Engineer: A phenylalanine on a target loop faces both helices of our 63-residue minibinder. The target is a head decoration protein from Alphaproteobacteria.

Target sequence: MGIVFQEGRHAGEFLVSEGNGNIARETGTIKAGVGHLEAGAVLGQITADKTFVPVNPDATDGSQTAKAILFAGVNATTTAQRATLMVRLCEVNAEALVWPSGTTGAEIAAALAQLADHFIIAR

Starting binder: DDDYEREERFRYNLQMLLRQADYEIEKIKENAKNGASPEEIFKQIEKMIENFLEVLEEILEEA

Modelled complex:
């Protein structure tokens, strides 16, 4: 067997723990056109329309601030997608989070601090 | 019954919030050890308290 099988990320695989009941999760809208997003993608929110996109530290539209983590993968290539988001009171495996290509260590550290403002704690 | 389950959910969520706040407090202490100014430390504490109260409010609304 010389082939390495790679599976996509499983829903909630990044979660270490979460609050009991519905406290940690909300449904949000992933903006059309962002493509395939994996479970564990760190997201920011566009202030004008409240949609979520991959966190973009260079943005000025609100998405520069990490606010949520995608629970399960979605394909928002052509249409917006309703999705379960981790938004508070959970603990996550920092190494299992998904970042845009080119995100620096300093940008990751800042985003984790932004998530901690909602008591999403990376370990 | 429903009251017991609601109370247990509240206790669990409050305990988790308090544990996470303790970790945030440890980060603030480390920043102080590393030379953060008193003004910086005050702002970090103030922000942590505001964030804590926001999550606590959500826990209470769910209860």
């Amino acid at each position: 067997m010389g082939i390495v099988f790679q599976e996509g990320r499983h829903a909630g695989e990044f979660l270490v723990s979460e609050g009991n009941g519905n406290i940690a999760r909300e449904t949000g809208t992933i903006k059309a056109g962002v493509g395939h997003l994996e479970a564990g993608a760190v997201l920011g929110q566009i202030t004008a329309d409240k949609t979520f996109v991959p966190v973009n530290p260079d943005a000025t539209d609100g998405s520069q601030t990490a606010k949520a983590i995608l629970f399960a993968g979605v394909n928002a290539t052509t249409t917006a997608q309703r999705a379960t988001l981790m938004v508070r009171l959970c603990e996550v495996n920092a190494e299992a989070l998904v970042w845009p290509s080119g995100t620096t260590g300093a940008e990751i550290a800042a985003a984790l601090a932004q998530l901690a403002d909602h008591f999403i704690i990376a370990r | 019954d429903d009251d017991y389950e609601r109370e247990e959910r509240f206790r669990y969520n409050l305990q988790m919030l308090l544990r996470q706040a303790d970790y945030e407090i440890e980060k603030i202490k480390e920043n102080a050890k590393n030379g953060a100014s008193p003004e910086e430390i005050f702002k970090q504490i103030e922000k942590m308290i505001e964030n804590f109260l926001e999550v606590l409010e959500e826990i209470l609304e769910e209860a």

Analyst: That is target Phe119, which shares the site with a second hydrophobic loop residue, Leu89. None of these binders has been made or tested, so all structures and outcomes are predictions. Residues belong to the binder unless I assign them to the target, and the template is the best design so far.

Engineer: How does Glu58Tyr+Glu62Asp stack up against the starting template?

Analyst: Roughly level in predicted binding, so the template stays. On helix 2, Tyr58 adds contact with target Ile23 and a hydrogen bond to target Arg88. The shorter Asp62 loses backbone hydrogen bonds to target Asn22 and Ile23, perhaps cancelling any gain.

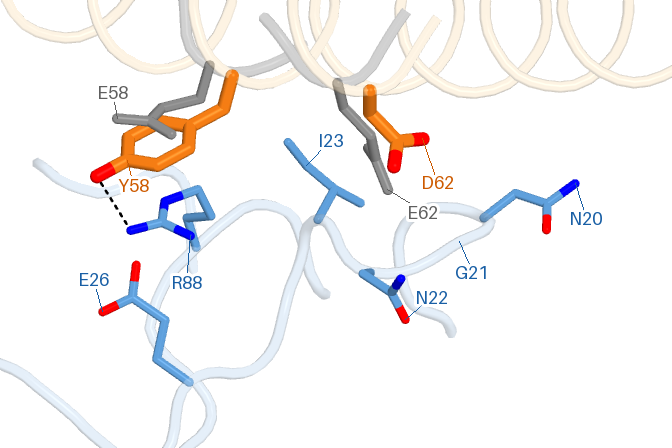
Glu58Tyr+Glu62Asp near target Asn22, Ile23 and Arg88, with old side chains gray, new ones orange and target residues blue. In every panel, a dashed line is a polar contact in that particular model; the discussion ignores those that don't recur across predictions.

Engineer: What would you anticipate from Asn13Ile+Ala21Gly?

Analyst: A decline in predicted binding. On helix 1, isoleucine cannot make Asn13's hydrogen bond to the target Asn20 backbone, and the binder shifts. Gly21 gives up a faint contact with target Phe119 and may weaken the helix, so either mutation could be responsible.

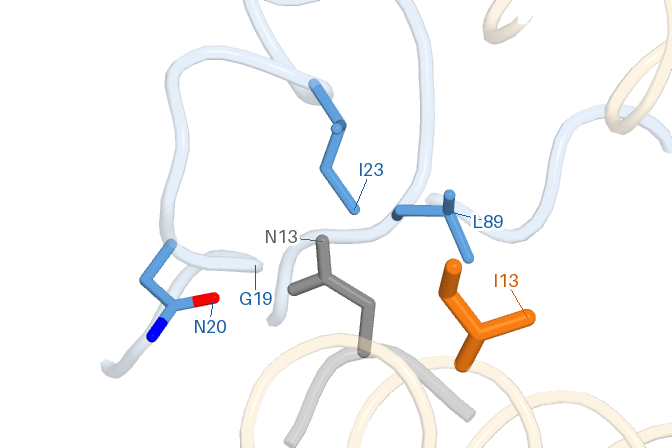
Asn13Ile near target Asn20, Ile23 and Leu89.

Engineer: Would Glu24Asn make the binder better?

Analyst: Probably yes, by a large predicted margin. Glu24 only grazes the target, whereas Asn24 hydrogen-bonds to the target Ala116 backbone. An amide can donate a hydrogen bond where a carboxylate cannot, which may explain the gain. Met48 and Asn51 also settle against target Phe119. This variant becomes the template.

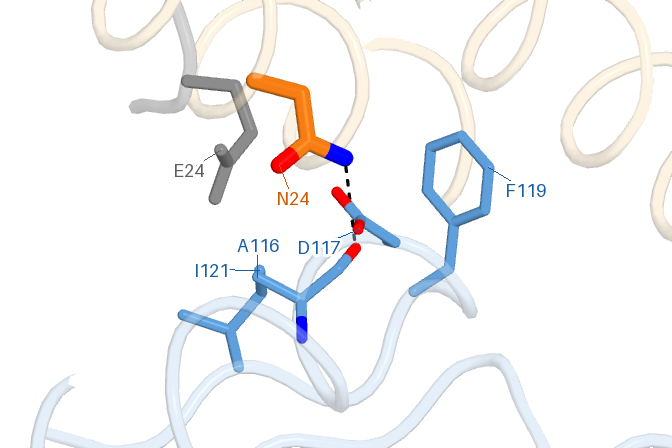
Glu24Asn near target Ala116, Asp117 and Phe119.

Engineer: Glu58Gln+Ile59Val: good idea or bad?

Analyst: Neither, as predicted binding holds steady. Gln58 removes a negative charge near target Glu26, while the smaller Val59 keeps target Ile23 but loses target Leu89. The effects may offset each other, and neither mutation is kept.

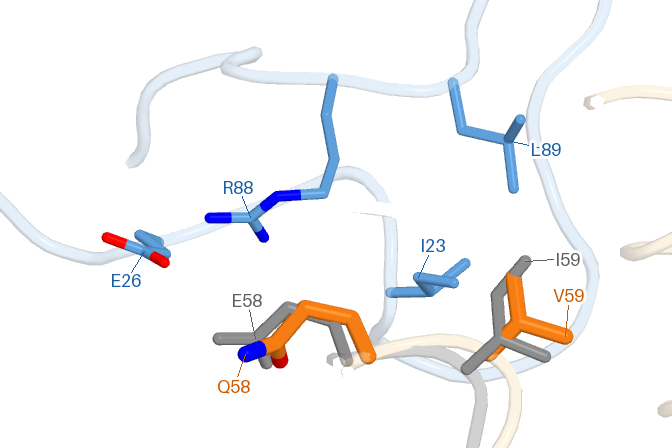
Glu58Gln+Ile59Val near target Ile23, Glu26, Arg88 and Leu89.

Engineer: Is Gln20Leu+Glu58Phe a gain, a loss or neutral?

Analyst: Neutral in the prediction, so the template stands. Leu20 forfeits backbone hydrogen bonds to target Cys90 and Phe119 but still lies against target Leu89, Phe119 and Ile121, where hydrophobic packing may compensate. Phe58 sheds the charge near target Glu26 and loses contact with target Ile23.

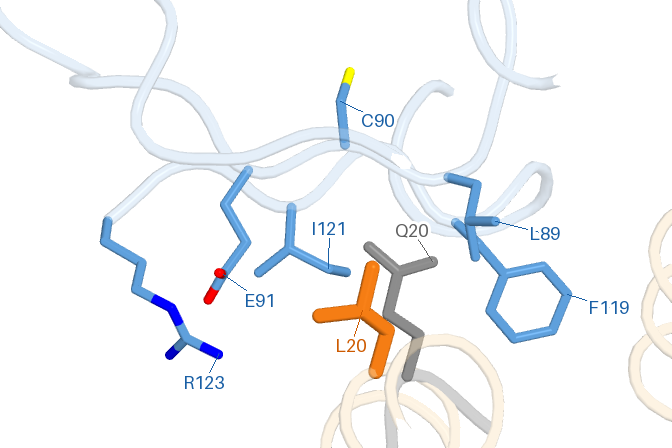
Gln20Leu near target Leu89, Cys90, Phe119 and Ile121.

Engineer: Does Met16Tyr+Gln20Tyr tighten or loosen the modelled complex?

Analyst: It loosens the modelled complex greatly. Both tyrosines form new hydrogen bonds, but position 20 loses target Leu89, Cys90 and Phe119. The salt bridges from Arg19 to target Glu91 and from Lys47 to target Asp117 also break. Two rings may be too bulky here.

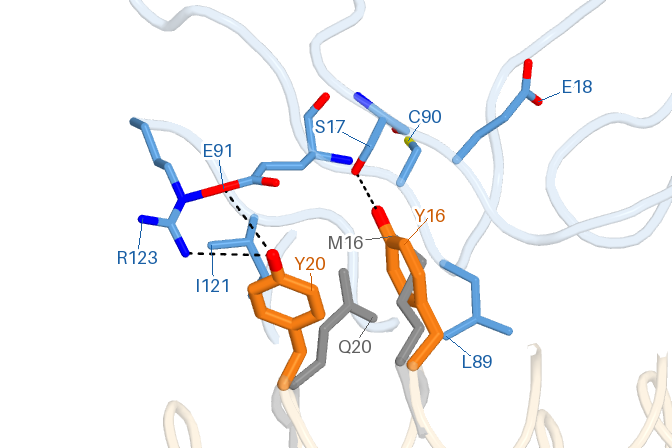
Met16Tyr+Gln20Tyr near target Ser17, Leu89, Glu91 and Ile121.

Engineer: How does Met16Gln compare with the template?

Analyst: Far behind in predicted binding. Met16 spans target Ser17, Glu18, Leu89, Cys90 and Glu91, and glutamine retains only target Leu89. The side chains are similar in length, so polarity is the likely problem.

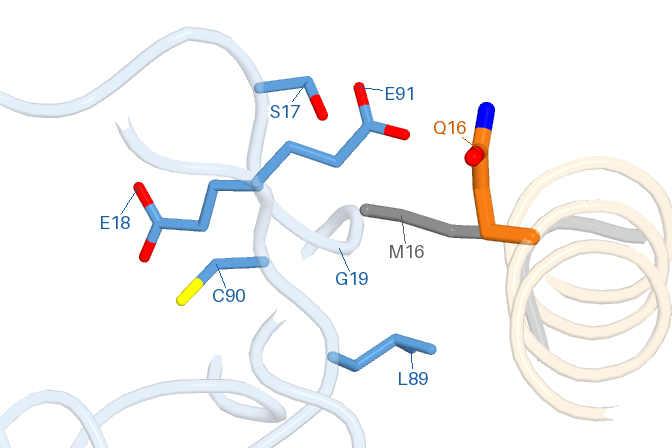
Met16Gln near target Ser17, Glu18, Leu89 and Glu91.

Engineer: What do you expect from Arg19Lys?

Analyst: A predicted decline. Arg19 forms a salt bridge with target Glu91, while lysine finds no lasting contact. The charge is unchanged, so arginine's reach and broad guanidinium group probably matter.

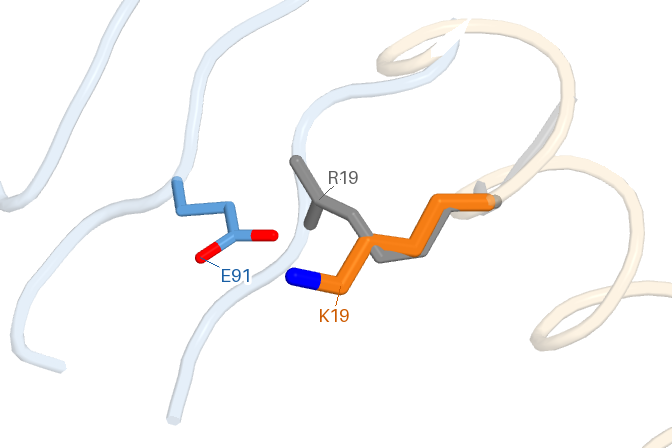
Arg19Lys near target Glu91.

Engineer: Would Asn51Lys improve things?

Analyst: Probably not, as modelled binding looks unchanged. Lys51 loses the hydrogen bond to the target Asp117 backbone but still touches target Phe119, suggesting that bond is dispensable. The template keeps Asn51.

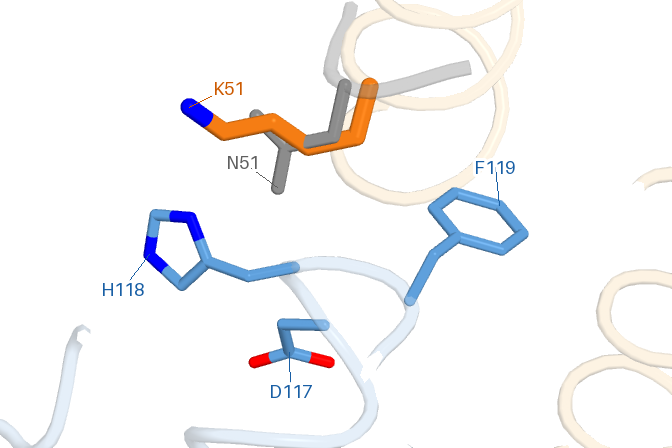
Asn51Lys near target Asp117 and Phe119.

Engineer: Is Met16Leu+Glu58Arg a good idea or a bad one?

Analyst: Neither, really. Predicted affinity holds, and so does the template. Leu16 preserves part of methionine's packing. Arg58 turns repulsion from target Glu26 into a salt bridge, though it sits near the positive target Arg88, which now pairs with Glu54. Meanwhile, Lys47 loses its bridge to target Asp117.

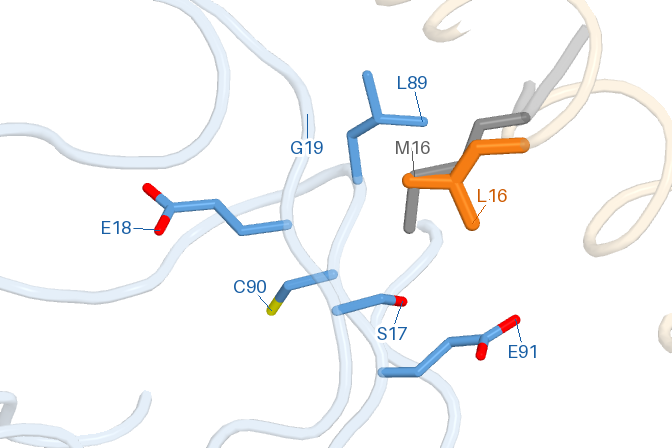
Met16Leu near target Glu18, Leu89 and Glu91.

Engineer: Label Tyr23Trp+Phe52Trp as gain, loss or neutral.

Analyst: A large predicted loss. Trp23 still meets target Ile121, and Trp52 still meets target Phe119, although Met48 loses its contact there. Extra bulk is a possible cause, but the contacts do not explain so large a drop.

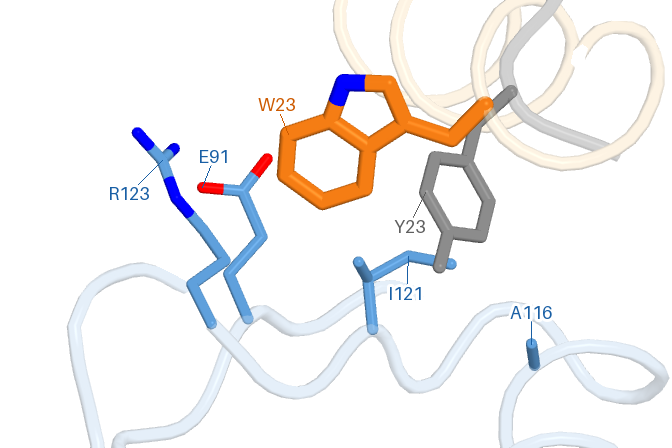
Tyr23Trp near target Ala116 and Ile121.

Engineer: Does Arg9Tyr+Ala21Gln tighten or loosen the complex?

Analyst: It loosens it in the model. Tyr9 rests on target Asn20 as arginine does. Gln21 makes fuller contact with target Phe119 than alanine, while Met48 loses that contact, and Lys27 replaces Lys47 as the partner of target Asp117. Neither mutation can be singled out.

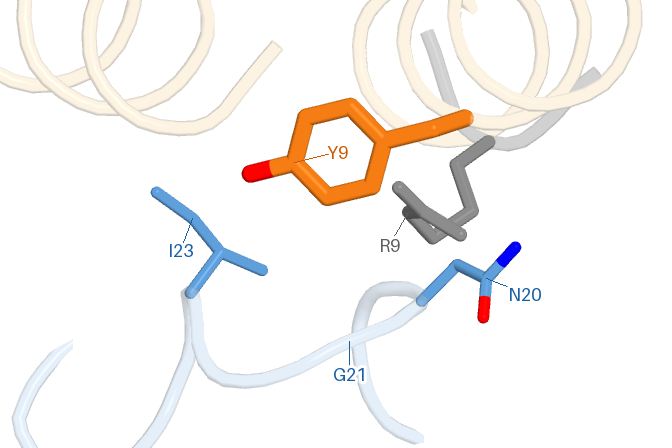
Arg9Tyr near target Asn20, Gly21 and Ile23.

Engineer: How does Tyr12Trp+Met48Glu stack up?

Analyst: Far behind the template, by prediction. Trp12 keeps tyrosine's contacts with target Gly19 and Asn20. Glu48 still touches target Phe119 but brings a negative charge near target Asp117. That mismatch is a plausible cause, though it is not isolated.

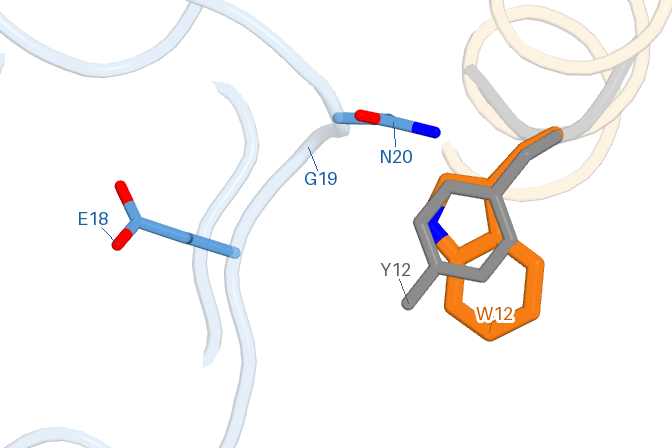
Tyr12Trp near target Glu18, Gly19 and Asn20.

Engineer: What would you anticipate for Asn13Arg+Leu17Pro?

Analyst: A steep predicted decline. In the template, Asn13 hydrogen-bonds to target Asn20 and Leu17 covers target Leu89 and Phe119. The variant cannot be placed reliably, so its contacts are unknown. Proline may well disrupt helix 1, but arginine could contribute.

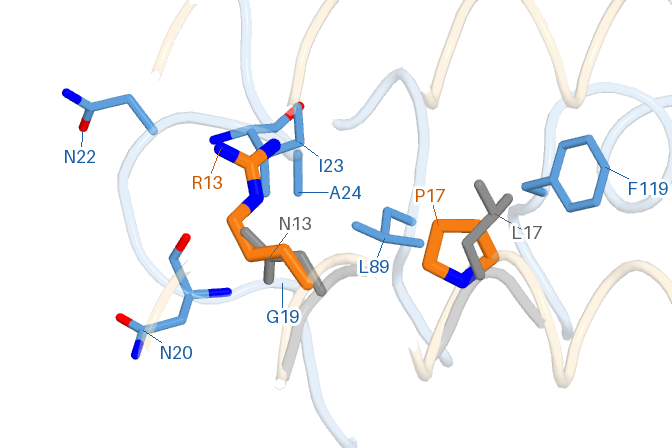
Asn13Arg+Leu17Pro laid onto the template's pose, near target Asn20, Leu89 and Phe119.

Engineer: Would Tyr23Asn make a better binder?

Analyst: Probably not, as it looks far worse in the model. Tyr23 leans on target Ile121, which asparagine seems too short to reach. Other packing disappears too, including Gln20 against target Leu89 and Met48 against target Phe119.

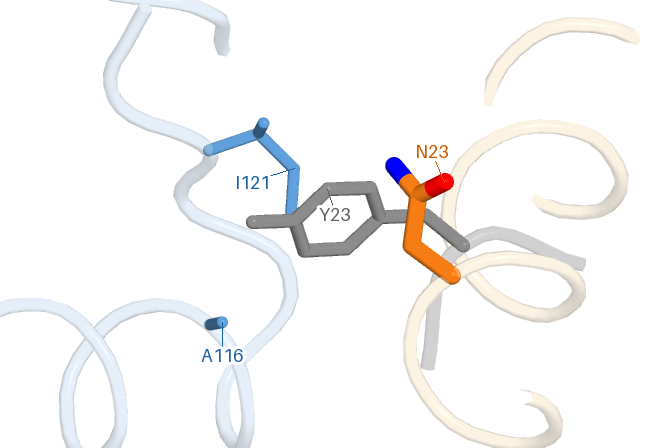
Tyr23Asn near target Ala116 and Ile121.

Engineer: Met48Phe+Glu58Arg: good idea or bad?

Analyst: Good idea, since predicted affinity rises. Phe48 replaces methionine against target Phe119, where two aromatic rings may fit better. Arg58 again bridges to target Glu26, and Glu54 to target Arg88. Arg58 is neutral alongside Met16Leu, which hints at a role for Phe48 without proving it. Both mutations enter the template.

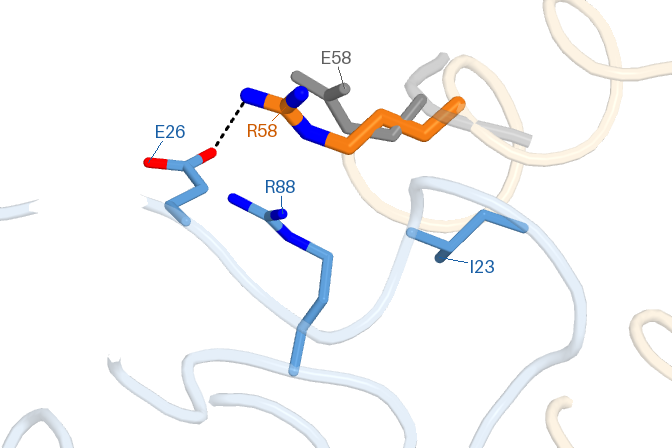
Glu58Arg near target Ile23, Glu26 and Arg88.

Engineer: Gain, loss or neutral for Asn13Tyr+Glu54Asp?

Analyst: A large loss in predicted binding. Asp54 keeps the bridge to target Arg88, but Tyr13 loses target Leu89 and the hydrogen bond to target Asn20. Nearby Arg9 and Tyr12 shed contacts too, making position 13 the likelier cause.

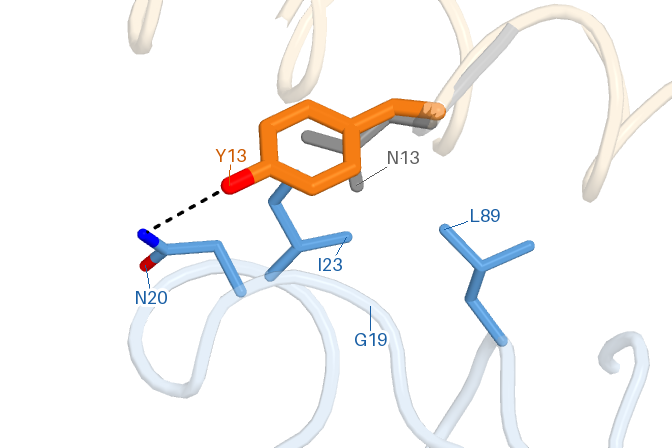
Asn13Tyr near target Gly19, Asn20, Ile23 and Leu89.

Engineer: Does Met16Leu alone tighten or loosen the complex?

Analyst: Neither, as modelled binding is about the same. Leucine lets go of target Ser17 and Cys90 but lies against target Glu18, Leu89 and Glu91. Unlike glutamine, it apparently supplies enough nonpolar surface. Met16 stays.

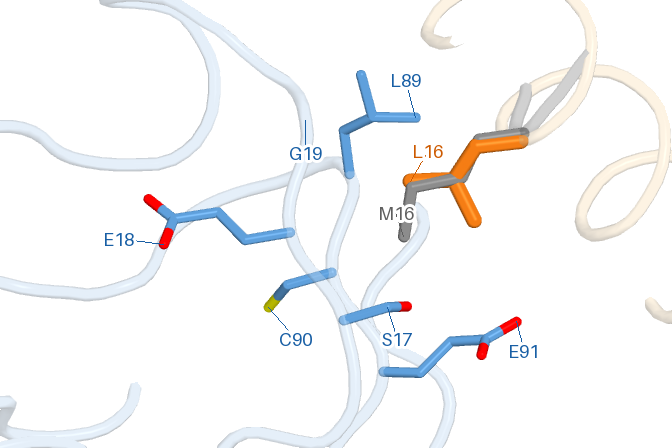
Met16Leu near target Ser17, Glu18, Leu89 and Glu91.

Engineer: Where does Lys27Arg+Lys33Arg stand against the template?

Analyst: Ahead of it in predicted binding. Lys27 only brushes target Ala113 and Ala116. Arg27 rests against both, hydrogen-bonds to the target Ala113 backbone and forms a salt bridge with target Asp117. Position 33 makes no stable contact either way, so Arg27 is the likelier contributor, though it is not isolated. Both are carried forward.

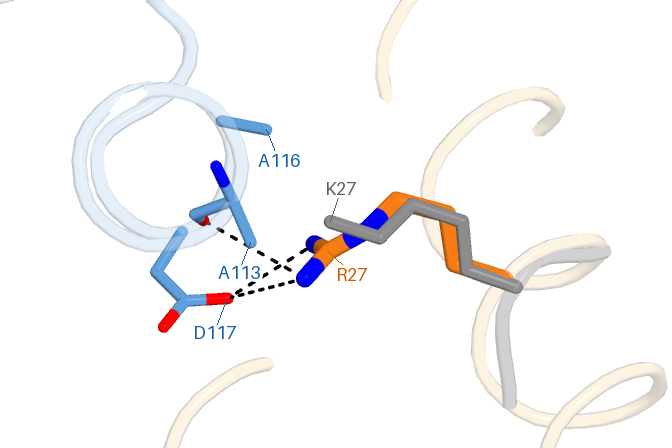
Lys27Arg near target Ala113, Ala116 and Asp117.

Engineer: Which design is best overall?

Analyst: The one carrying Glu24Asn+Lys27Arg+Lys33Arg+Met48Phe+Glu58Arg. It is predicted to bind far better than the start, with a confidently modelled interface.

Final binder: DDDYEREERFRYNLQMLLRQADYNIERIKENARNGASPEEIFKQIEKFIENFLEVLERILEEA

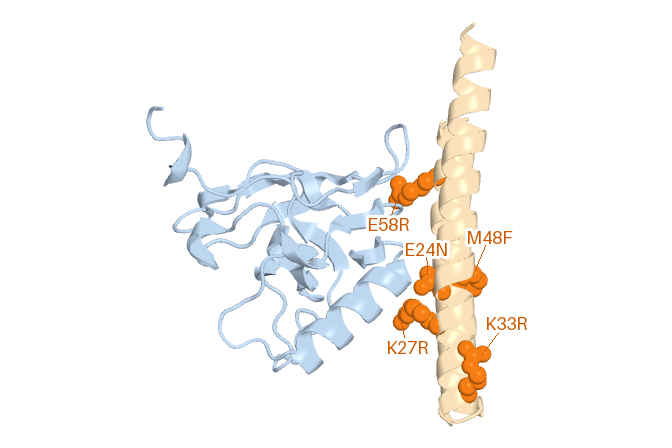
The final complex, with the target pale blue, the binder pale orange and side chains that differ from the start as orange spheres.

Engineer: So what does this target want from a binder?

Analyst: The predictions favor nonpolar cover for target Leu89, Phe119 and Ile121. That comes from methionine or leucine at 16, together with Leu17, Tyr23, Phe48, Phe52, Val55 and Ile59. They also favor small amides at 13 and 24 that hydrogen-bond to the target backbone, while the bonds from Gln20 and Asn51 seem replaceable. Arginines at 19, 27 and 58 pair with target Glu91, Asp117 and Glu26 respectively, although position 58 appears tolerant.

The predictions argue against glutamine at 16, lysine at 19 and asparagine at 23. Less certainly, because the evidence comes from paired mutations, they discourage replacing Asn13, putting proline or glycine within helix 1, placing an acid at 48, and crowding the center with tyrosines at 16 and 20 or tryptophans at 23 and 52.